Scientist: The target is a DUF1330 domain-containing protein from Alphaproteobacteria: MHSAYLIVEIEVKDSQAYKAYTAATPAVVAKYGGEFIVRGGRVDTREGAAPAGRVVVIRFPSYEKARAFYDCEDYAALLALRLSITDSRAFIVEGAD

The starting binder is a nanobody, numbered sequentially along its chain: QVQLQESGGGLVQPGGSLRLSCAASGRTSSYYASSWFRQAPGKEREFVAVASRYEQQKFYADSVQGRFTVSRDDAKNTVYLQMNSLKPEDTAVYYCAIFPRNPGGRKEEYWGQGTQVTVSS

In silico complex, binder last:
Amino acid sequence: MHSAYLIVEIEVKDSQAYKAYTAATPAVVAKYGGEFIVRGGRVDTREGAAPAGRVVVIRFPSYEKARAFYDCEDYAALLALRLSITDSRAFIVEGAD
Amino acid sequence: QVQLQESGGGLVQPGGSLRLSCAASGRTSSYYASSWFRQAPGKEREFVAVASRYEQQKFYADSVQGRFTVSRDDAKNTVYLQMNSLKPEDTAVYYCAIFPRNPGGRKEEYWGQGTQVTVSS
Repeated sequence: MHSAYLIVEIEVKDSQAYKAYTAATPAVVAKYGGEFIVRGGRVDTREGAAPAGRVVVIRFPSYEKARAFYDCEDYAALLALRLSITDSRAFIVEGAD
Repeated sequence: QVQLQESGGGLVQPGGSLRLSCAASGRTSSYYASSWFRQAPGKEREFVAVASRYEQQKFYADSVQGRFTVSRDDAKNTVYLQMNSLKPEDTAVYYCAIFPRNPGGRKEEYWGQGTQVTVSS
């Protein structure tokens, strides 16, 4: 069973409201076995357009777990908050392991 | 399709209260989160509040924490924003939005047309 990664590029539009999102999200991620492996770290763009804003990568134990996290009720209000106060894109990709 | 209609706005004195309603029509019976935003003249739209469908999780902007409460009446398919202890800086057009659950699919969002709230003496 391969790990999977939720990758998000986030341009924050409301910094104060975003603090509520970043404070509450780790507990929900942990319920699905997720681990933040990139969380707004420095980005060095070498080719093409830079990522829009912050980059977050969360590793999950499986593709199914990553999808279940994104779709779960515990995340629903947090997702709505992020979509409302950021310009962001997100995708789930299966790892090679 | 989902259509949203806000109501309950108006003119109120500082310290007063209003309850905004957001009625949803169309085909949506899925779980969804609902949110409220506001936009004052000459300012960018700002987040006010968001709640999950069953109100298990609620988040508020710092500027309204303790004064505003979101709630839901599933029988009426309506979301409410109770606004207490209103201040002149709460003057804005208030918008509701809903985010239907679409398991395995792409995220969707629907917005209302807005309702004016004016707080002044």

Colleague: All structures and outcomes here are computed predictions, not measurements.

Scientist: Explain what swapping the binder's alanine 33 to lysine and alanine 51 to tryptophan does to binding.

Colleague: It greatly impairs predicted binding. Ala33 rests on target Ala76, and Ala51 grazes target Ala77. The variant has no reliable pose, perhaps because there is little room for larger side chains against that helix.

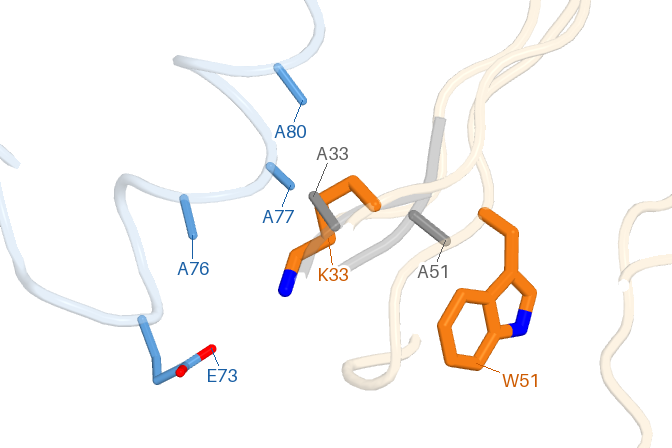
Alanine 33 to lysine and alanine 51 to tryptophan, with old side chains gray, new ones orange, and target residues, including Ala76 and Ala77, blue. Dashes in these pictures mark polar contacts in a single prediction; a bond that most other predictions lack is treated as absent in the text.

Scientist: Do serine 52 to phenylalanine and proline 103 to serine improve the fit?

Colleague: No, predicted binding worsens. Ser52 lightly brushes target Glu73 and Ala77, as Pro103 does target Asp71. The variant cannot be placed with confidence, so crowding by the new ring is only a guess.

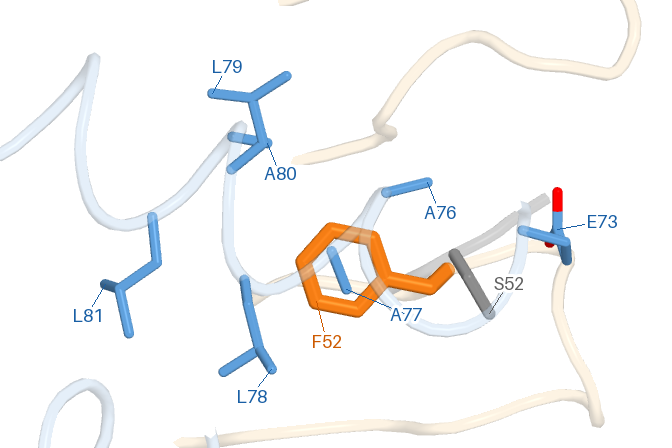
Serine 52 to phenylalanine, overlaid on the earlier pose, with target Glu73, Ala76 and Ala77.

Scientist: Following tyrosine 32 to phenylalanine, serine 52 to asparagine and phenylalanine 99 to tyrosine, how does the binder compare with the start?

Colleague: It is predicted to bind better and becomes the running best. Tyr32 in CDR1 has no stable contact, whereas Phe32 meets target Ala76, Leu79 and Ala80, a nonpolar patch that plausibly favors a ring without a hydroxyl. Asn52 makes only glancing contact, and Tyr99 keeps the packing against target Ala80 and Leu83. No swap can be credited alone.

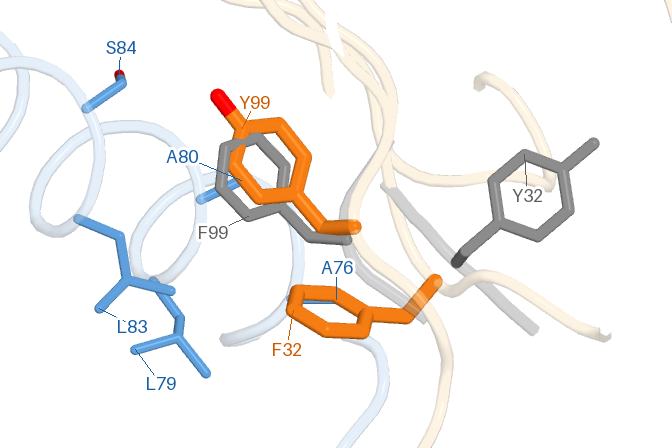
Phenylalanine 99 to tyrosine and tyrosine 32 to phenylalanine, with target Ala76, Leu79, Ala80 and Leu83.

Scientist: Suppose I claim that tyrosine 54 to glutamate with lysine 107 to valine beats the running best. Do you agree?

Colleague: I agree, its predicted binding is better, and both swaps carry forward. Glu54 gives up the tyrosine's contact with target Glu73. Val107 still meets target Tyr70 and Leu83, but loses Leu79 and the lysine's salt bridge to Asp71. Binder Val50 now settles against target Ala80 and Leu81, which may help offset those losses.

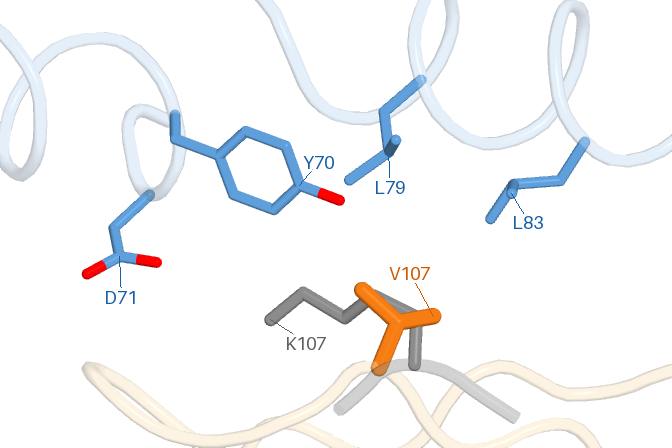
Lysine 107 to valine, with target Tyr70, Asp71, Leu79 and Leu83.

Scientist: What do valine 50 to threonine, phenylalanine 59 to glycine and glycine 104 to arginine do to binding?

Colleague: They sharply weaken predicted binding, leaving no dependable pose. Phe59 covers target Ala20, Ala77, Leu78 and Leu81, while Gly104's backbone hydrogen-bonds to target Asp71. Removing the ring and making position 50 polar probably sacrifices hydrophobic packing.

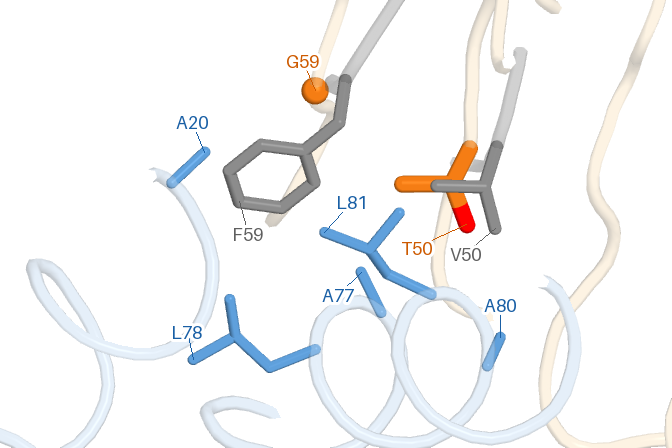
Phenylalanine 59 to glycine and valine 50 to threonine, with target Ala20, Leu78, Ala80 and Leu81.

Scientist: Explain the effect of asparagine 52 to tryptophan with glycine 104 to tyrosine.

Colleague: Modelled binding is severely impaired. Trp52 keeps target Ala77 and adds Ala80, but position 104 loses its bond to target Asp71. Binder Phe47 also leaves target Ala17 and Leu81, suggesting that added bulk disturbs packing farther away.

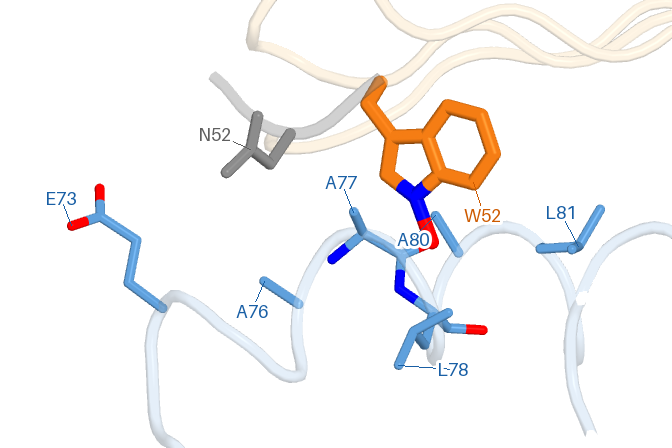
Asparagine 52 to tryptophan, with target Ala77, Ala80 and Leu81.

Scientist: Is complementarity improved by asparagine 52 to tyrosine and proline 103 to isoleucine?

Colleague: No, predicted binding is far worse, and no trustworthy pose emerges. Tyrosine may be too large where Asn52 meets target Ala77, and losing proline may loosen CDR3 beside target Asp71.

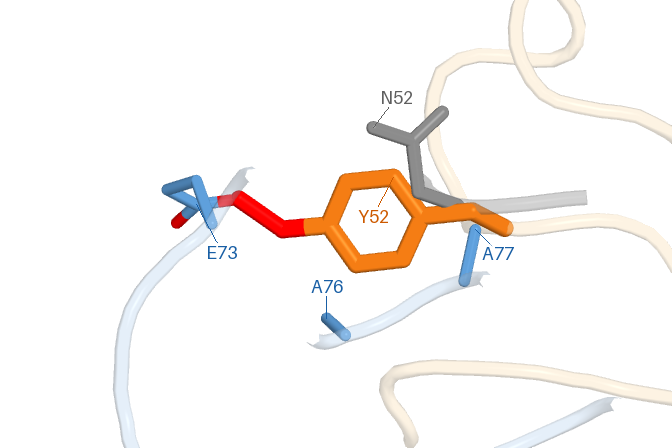
Asparagine 52 to tyrosine, with target Glu73, Ala76 and Ala77.

Scientist: After asparagine 52 to methionine, proline 103 to asparagine and valine 107 to leucine, how does the variant compare with the running best?

Colleague: It is expected to bind far worse. Longer side chains might fit poorly where Asn52 meets target Ala77 and Val107 meets target Tyr70 and Leu83, but the pose is too uncertain to tell.

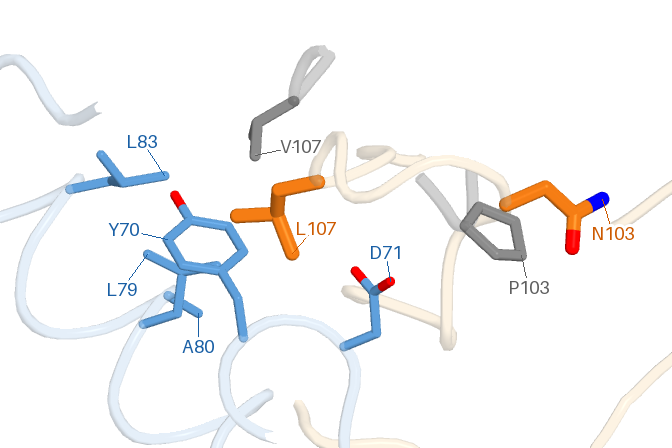
Valine 107 to leucine and proline 103 to asparagine, with target Tyr70, Asp71 and Leu83.

Scientist: Suppose I claim that arginine 101 to glycine with proline 103 to histidine beats the running best. Do you agree?

Colleague: I disagree, its predicted binding is worse. Gly101 cannot keep the arginine's salt bridge to target Glu73, and His103, like the proline, only skims target Asp71. Hydrogen bonds from binder Tyr99 to target Ser84 and binder Gly104 to target Asp71 also disappear, possibly because CDR3 is more flexible.

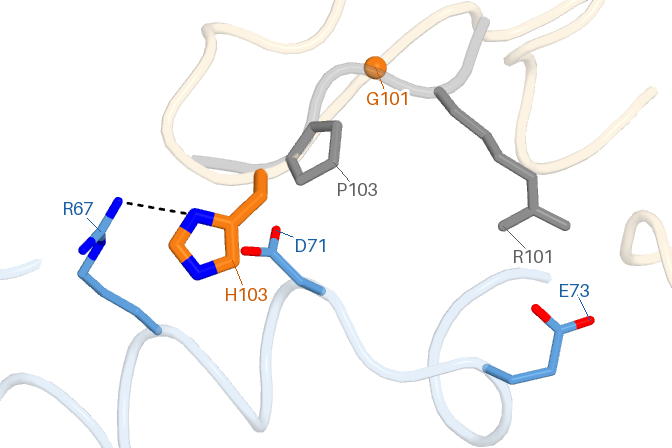
Proline 103 to histidine and arginine 101 to glycine, with target Arg67, Asp71 and Glu73.

Scientist: What happens to binding with asparagine 52 to arginine and glutamine 57 to tyrosine?

Colleague: It is predicted to weaken greatly. Both original residues lie against target Ala77, so larger replacements may crowd it, though there is no reliable pose to confirm that.

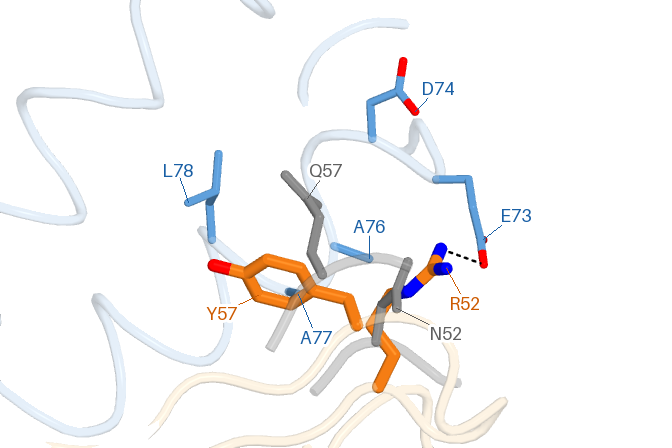
Asparagine 52 to arginine and glutamine 57 to tyrosine, with target Glu73, Asp74 and Ala77.

Scientist: Explain what asparagine 52 to tryptophan does together with phenylalanine 59 to methionine.

Colleague: The pair impairs computed binding. Trp52 again reaches target Ala80, while Met59 retains only target Leu81 from the ring's broad patch. The binder shifts, and its Tyr99 loses target Ala80 and Ser84, again suggesting that bulk at 52 displaces other contacts.

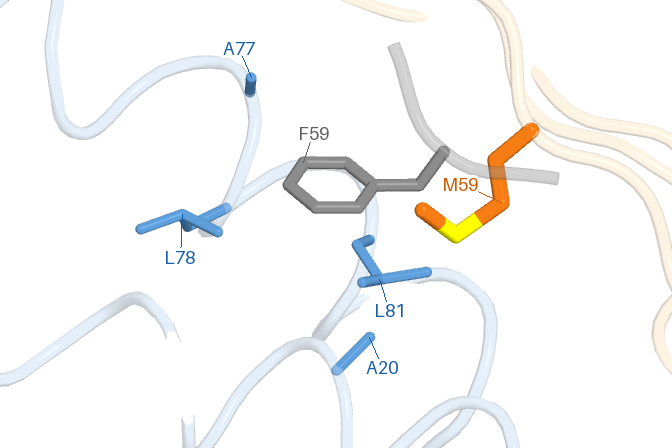
Phenylalanine 59 to methionine, with target Ala20, Ala77, Leu78 and Leu81.

Scientist: Do valine 50 to leucine and asparagine 52 to aspartate improve the interface?

Colleague: No, predicted binding worsens. Leu50 adds target Ala77, which Asp52 also still touches. However, binder Tyr99 loses target Leu83 and Ser84, and binder Arg101 moves its salt bridge from target Glu73 to Asp71. A negative charge near Glu73 may be unfavorable, as may leucine's extra size.

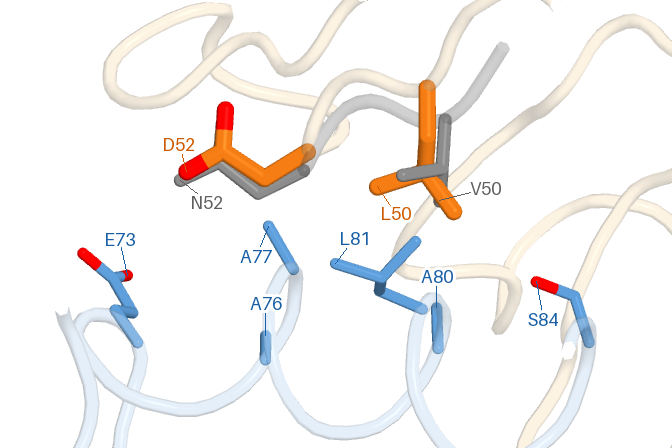
Valine 50 to leucine and asparagine 52 to aspartate, with target Glu73, Ala77, Ala80 and Leu81.

Scientist: Following phenylalanine 32 to leucine, serine 35 to isoleucine and tyrosine 99 to tryptophan, how does the binder compare?

Colleague: It is modelled to bind far worse than the running best. Leu32 keeps target Ala76 but loses Leu79, and Trp99 preserves the packing without the hydrogen bond to target Ser84. Ile35 reaches target Ala80, while binder Val50 loses both Ala80 and Leu81. The new shapes seem to match the helix less well.

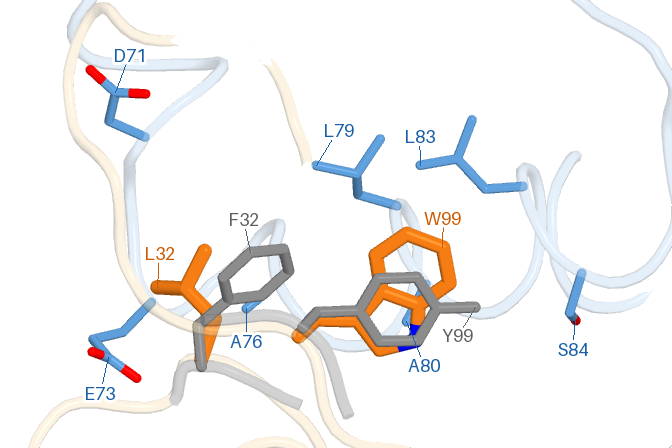
Tyrosine 99 to tryptophan and phenylalanine 32 to leucine, with target Ala76, Leu79, Leu83 and Ser84.

Scientist: Suppose I claim that glutamine 56 to threonine with glutamate 109 to arginine beats the running best. Do you agree?

Colleague: I agree, it is predicted to bind better and becomes the running best. Position 56 has no lasting target contact either way. Unlike the glutamate, Arg109 hydrogen-bonds to the backbone of target Leu83. Arginine is a good donor for a backbone carbonyl, a plausible reason for the gain, though the swaps are not separated.

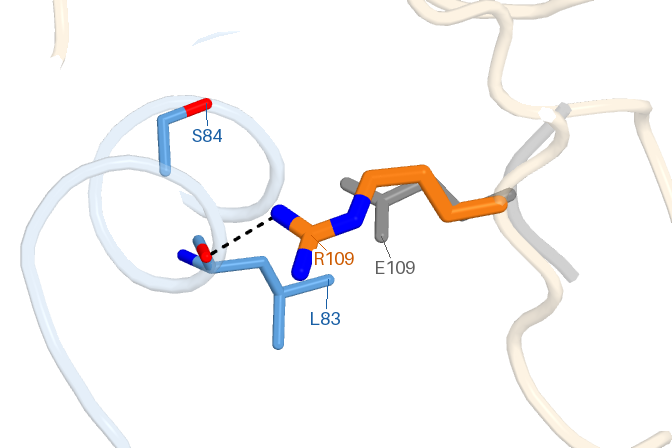
Glutamate 109 to arginine, with target Leu83 and Ser84.

Scientist: What do phenylalanine 59 to tyrosine and arginine 101 to glycine do to binding?

Colleague: They weaken predicted binding. Tyr59 keeps all the phenylalanine's partners, but Gly101 again forfeits the salt bridge to target Glu73. That loss is the likelier cause, although the added hydroxyl could also carry a cost.

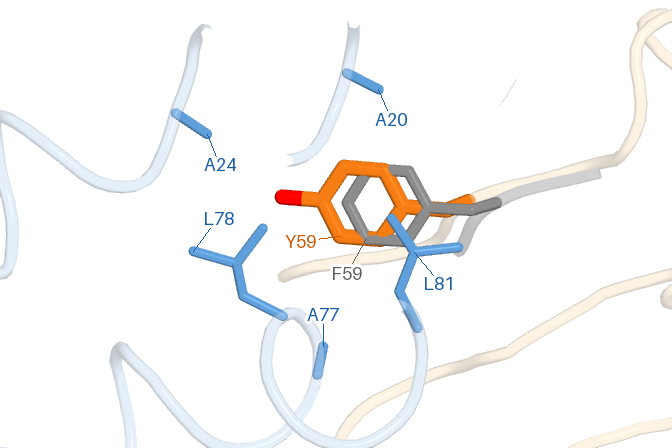
Phenylalanine 59 to tyrosine, with target Ala20, Ala77, Leu78 and Leu81.

Scientist: Explain the effect of phenylalanine 59 to leucine with glycine 104 to phenylalanine.

Colleague: Predicted binding is about unchanged, so the running best stays. Leu59 only grazes target Leu78 and Leu81, and Phe104 loses the bond to target Asp71. New hydrogen bonding from binder Asn52 to target Glu73, and packing of binder Phe37 against target Ile85, may compensate.

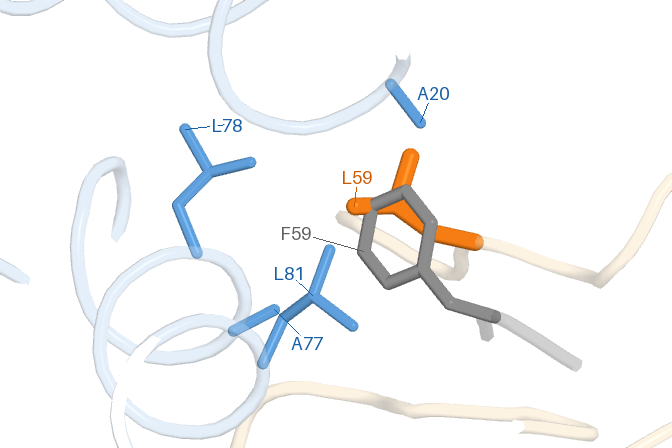
Phenylalanine 59 to leucine, with target Ala20, Ala77, Leu78 and Leu81.

Scientist: Do glutamate 55 to valine and lysine 58 to alanine improve binding at the interface?

Colleague: Yes, predicted binding improves, and both swaps are kept. Neither CDR2 position touches the target consistently before or after, so the contacts do not explain the gain.

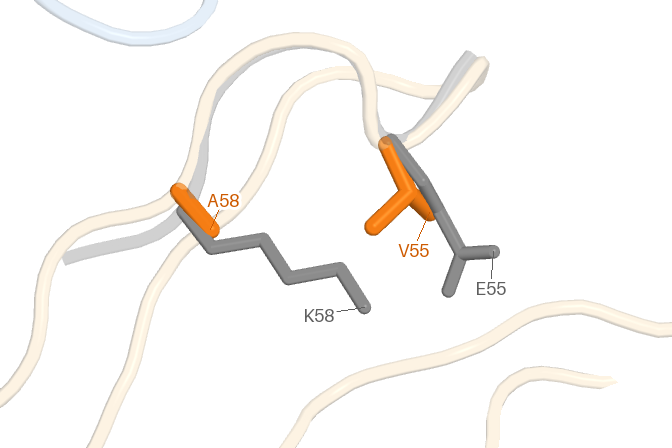
Glutamate 55 to valine and lysine 58 to alanine, with no target residue near enough to draw.

Scientist: After valine 50 to isoleucine and alanine 51 to glycine, how does the variant compare with the running best?

Colleague: It is predicted to bind far worse. Ile50 still meets target Ala80 and Leu81, and Gly51 still brushes target Ala77. Yet binder Phe47 loses target Ser84, and binder Arg109 loses its bond to target Leu83. Extra bulk or a looser backbone may alter how the binder sits.

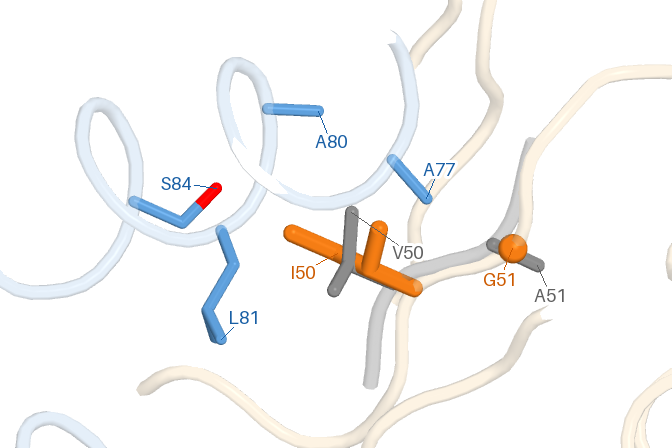
Valine 50 to isoleucine and alanine 51 to glycine, with target Ala77, Ala80, Leu81 and Ser84.

Scientist: Which design is best overall?

Colleague: The one carrying Phe32, Asn52, Glu54, Val55, Thr56, Ala58, Tyr99, Val107 and Arg109. Its interface is confidently modelled, and it is predicted to bind far better than the start: QVQLQESGGGLVQPGGSLRLSCAASGRTSSYFASSWFRQAPGKEREFVAVANREVTQAFYADSVQGRFTVSRDDAKNTVYLQMNSLKPEDTAVYYCAIYPRNPGGRVERYWGQGTQVTVSS

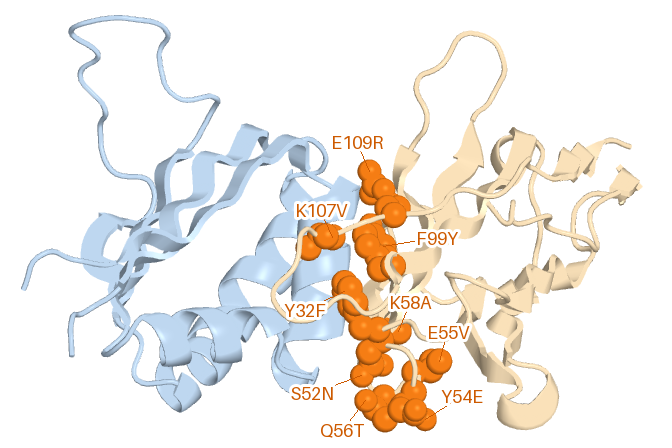
The final complex, with the target pale blue, the binder pale orange and side chains changed from the start as orange spheres.

Scientist: What does this target want from a binder?

Colleague: The predictions favor close hydrophobic packing along the target helix from Ala76 to Ile85. Aromatic binder residues supply much of it: Phe32, Phe59, Tyr99 and the framework's Phe37 and Phe47. Compact Val50 and Val107 fill in, while the amide-bearing Asn52 and Gln57 rest against target Ala77.

They also favor polar links from CDR3: Arg101 to target Glu73, Tyr99 to target Ser84, and Arg109 to the backbone of target Leu83. Gly104 bonds to target Asp71, although one variant replaces both it and Phe59 with little predicted change.

They disfavor large or acidic residues at binder position 52, glycine at 101, and the replacements tried for Val50, Ala51 and Pro103. Every variant combines swaps, so these preferences for individual positions remain inferences.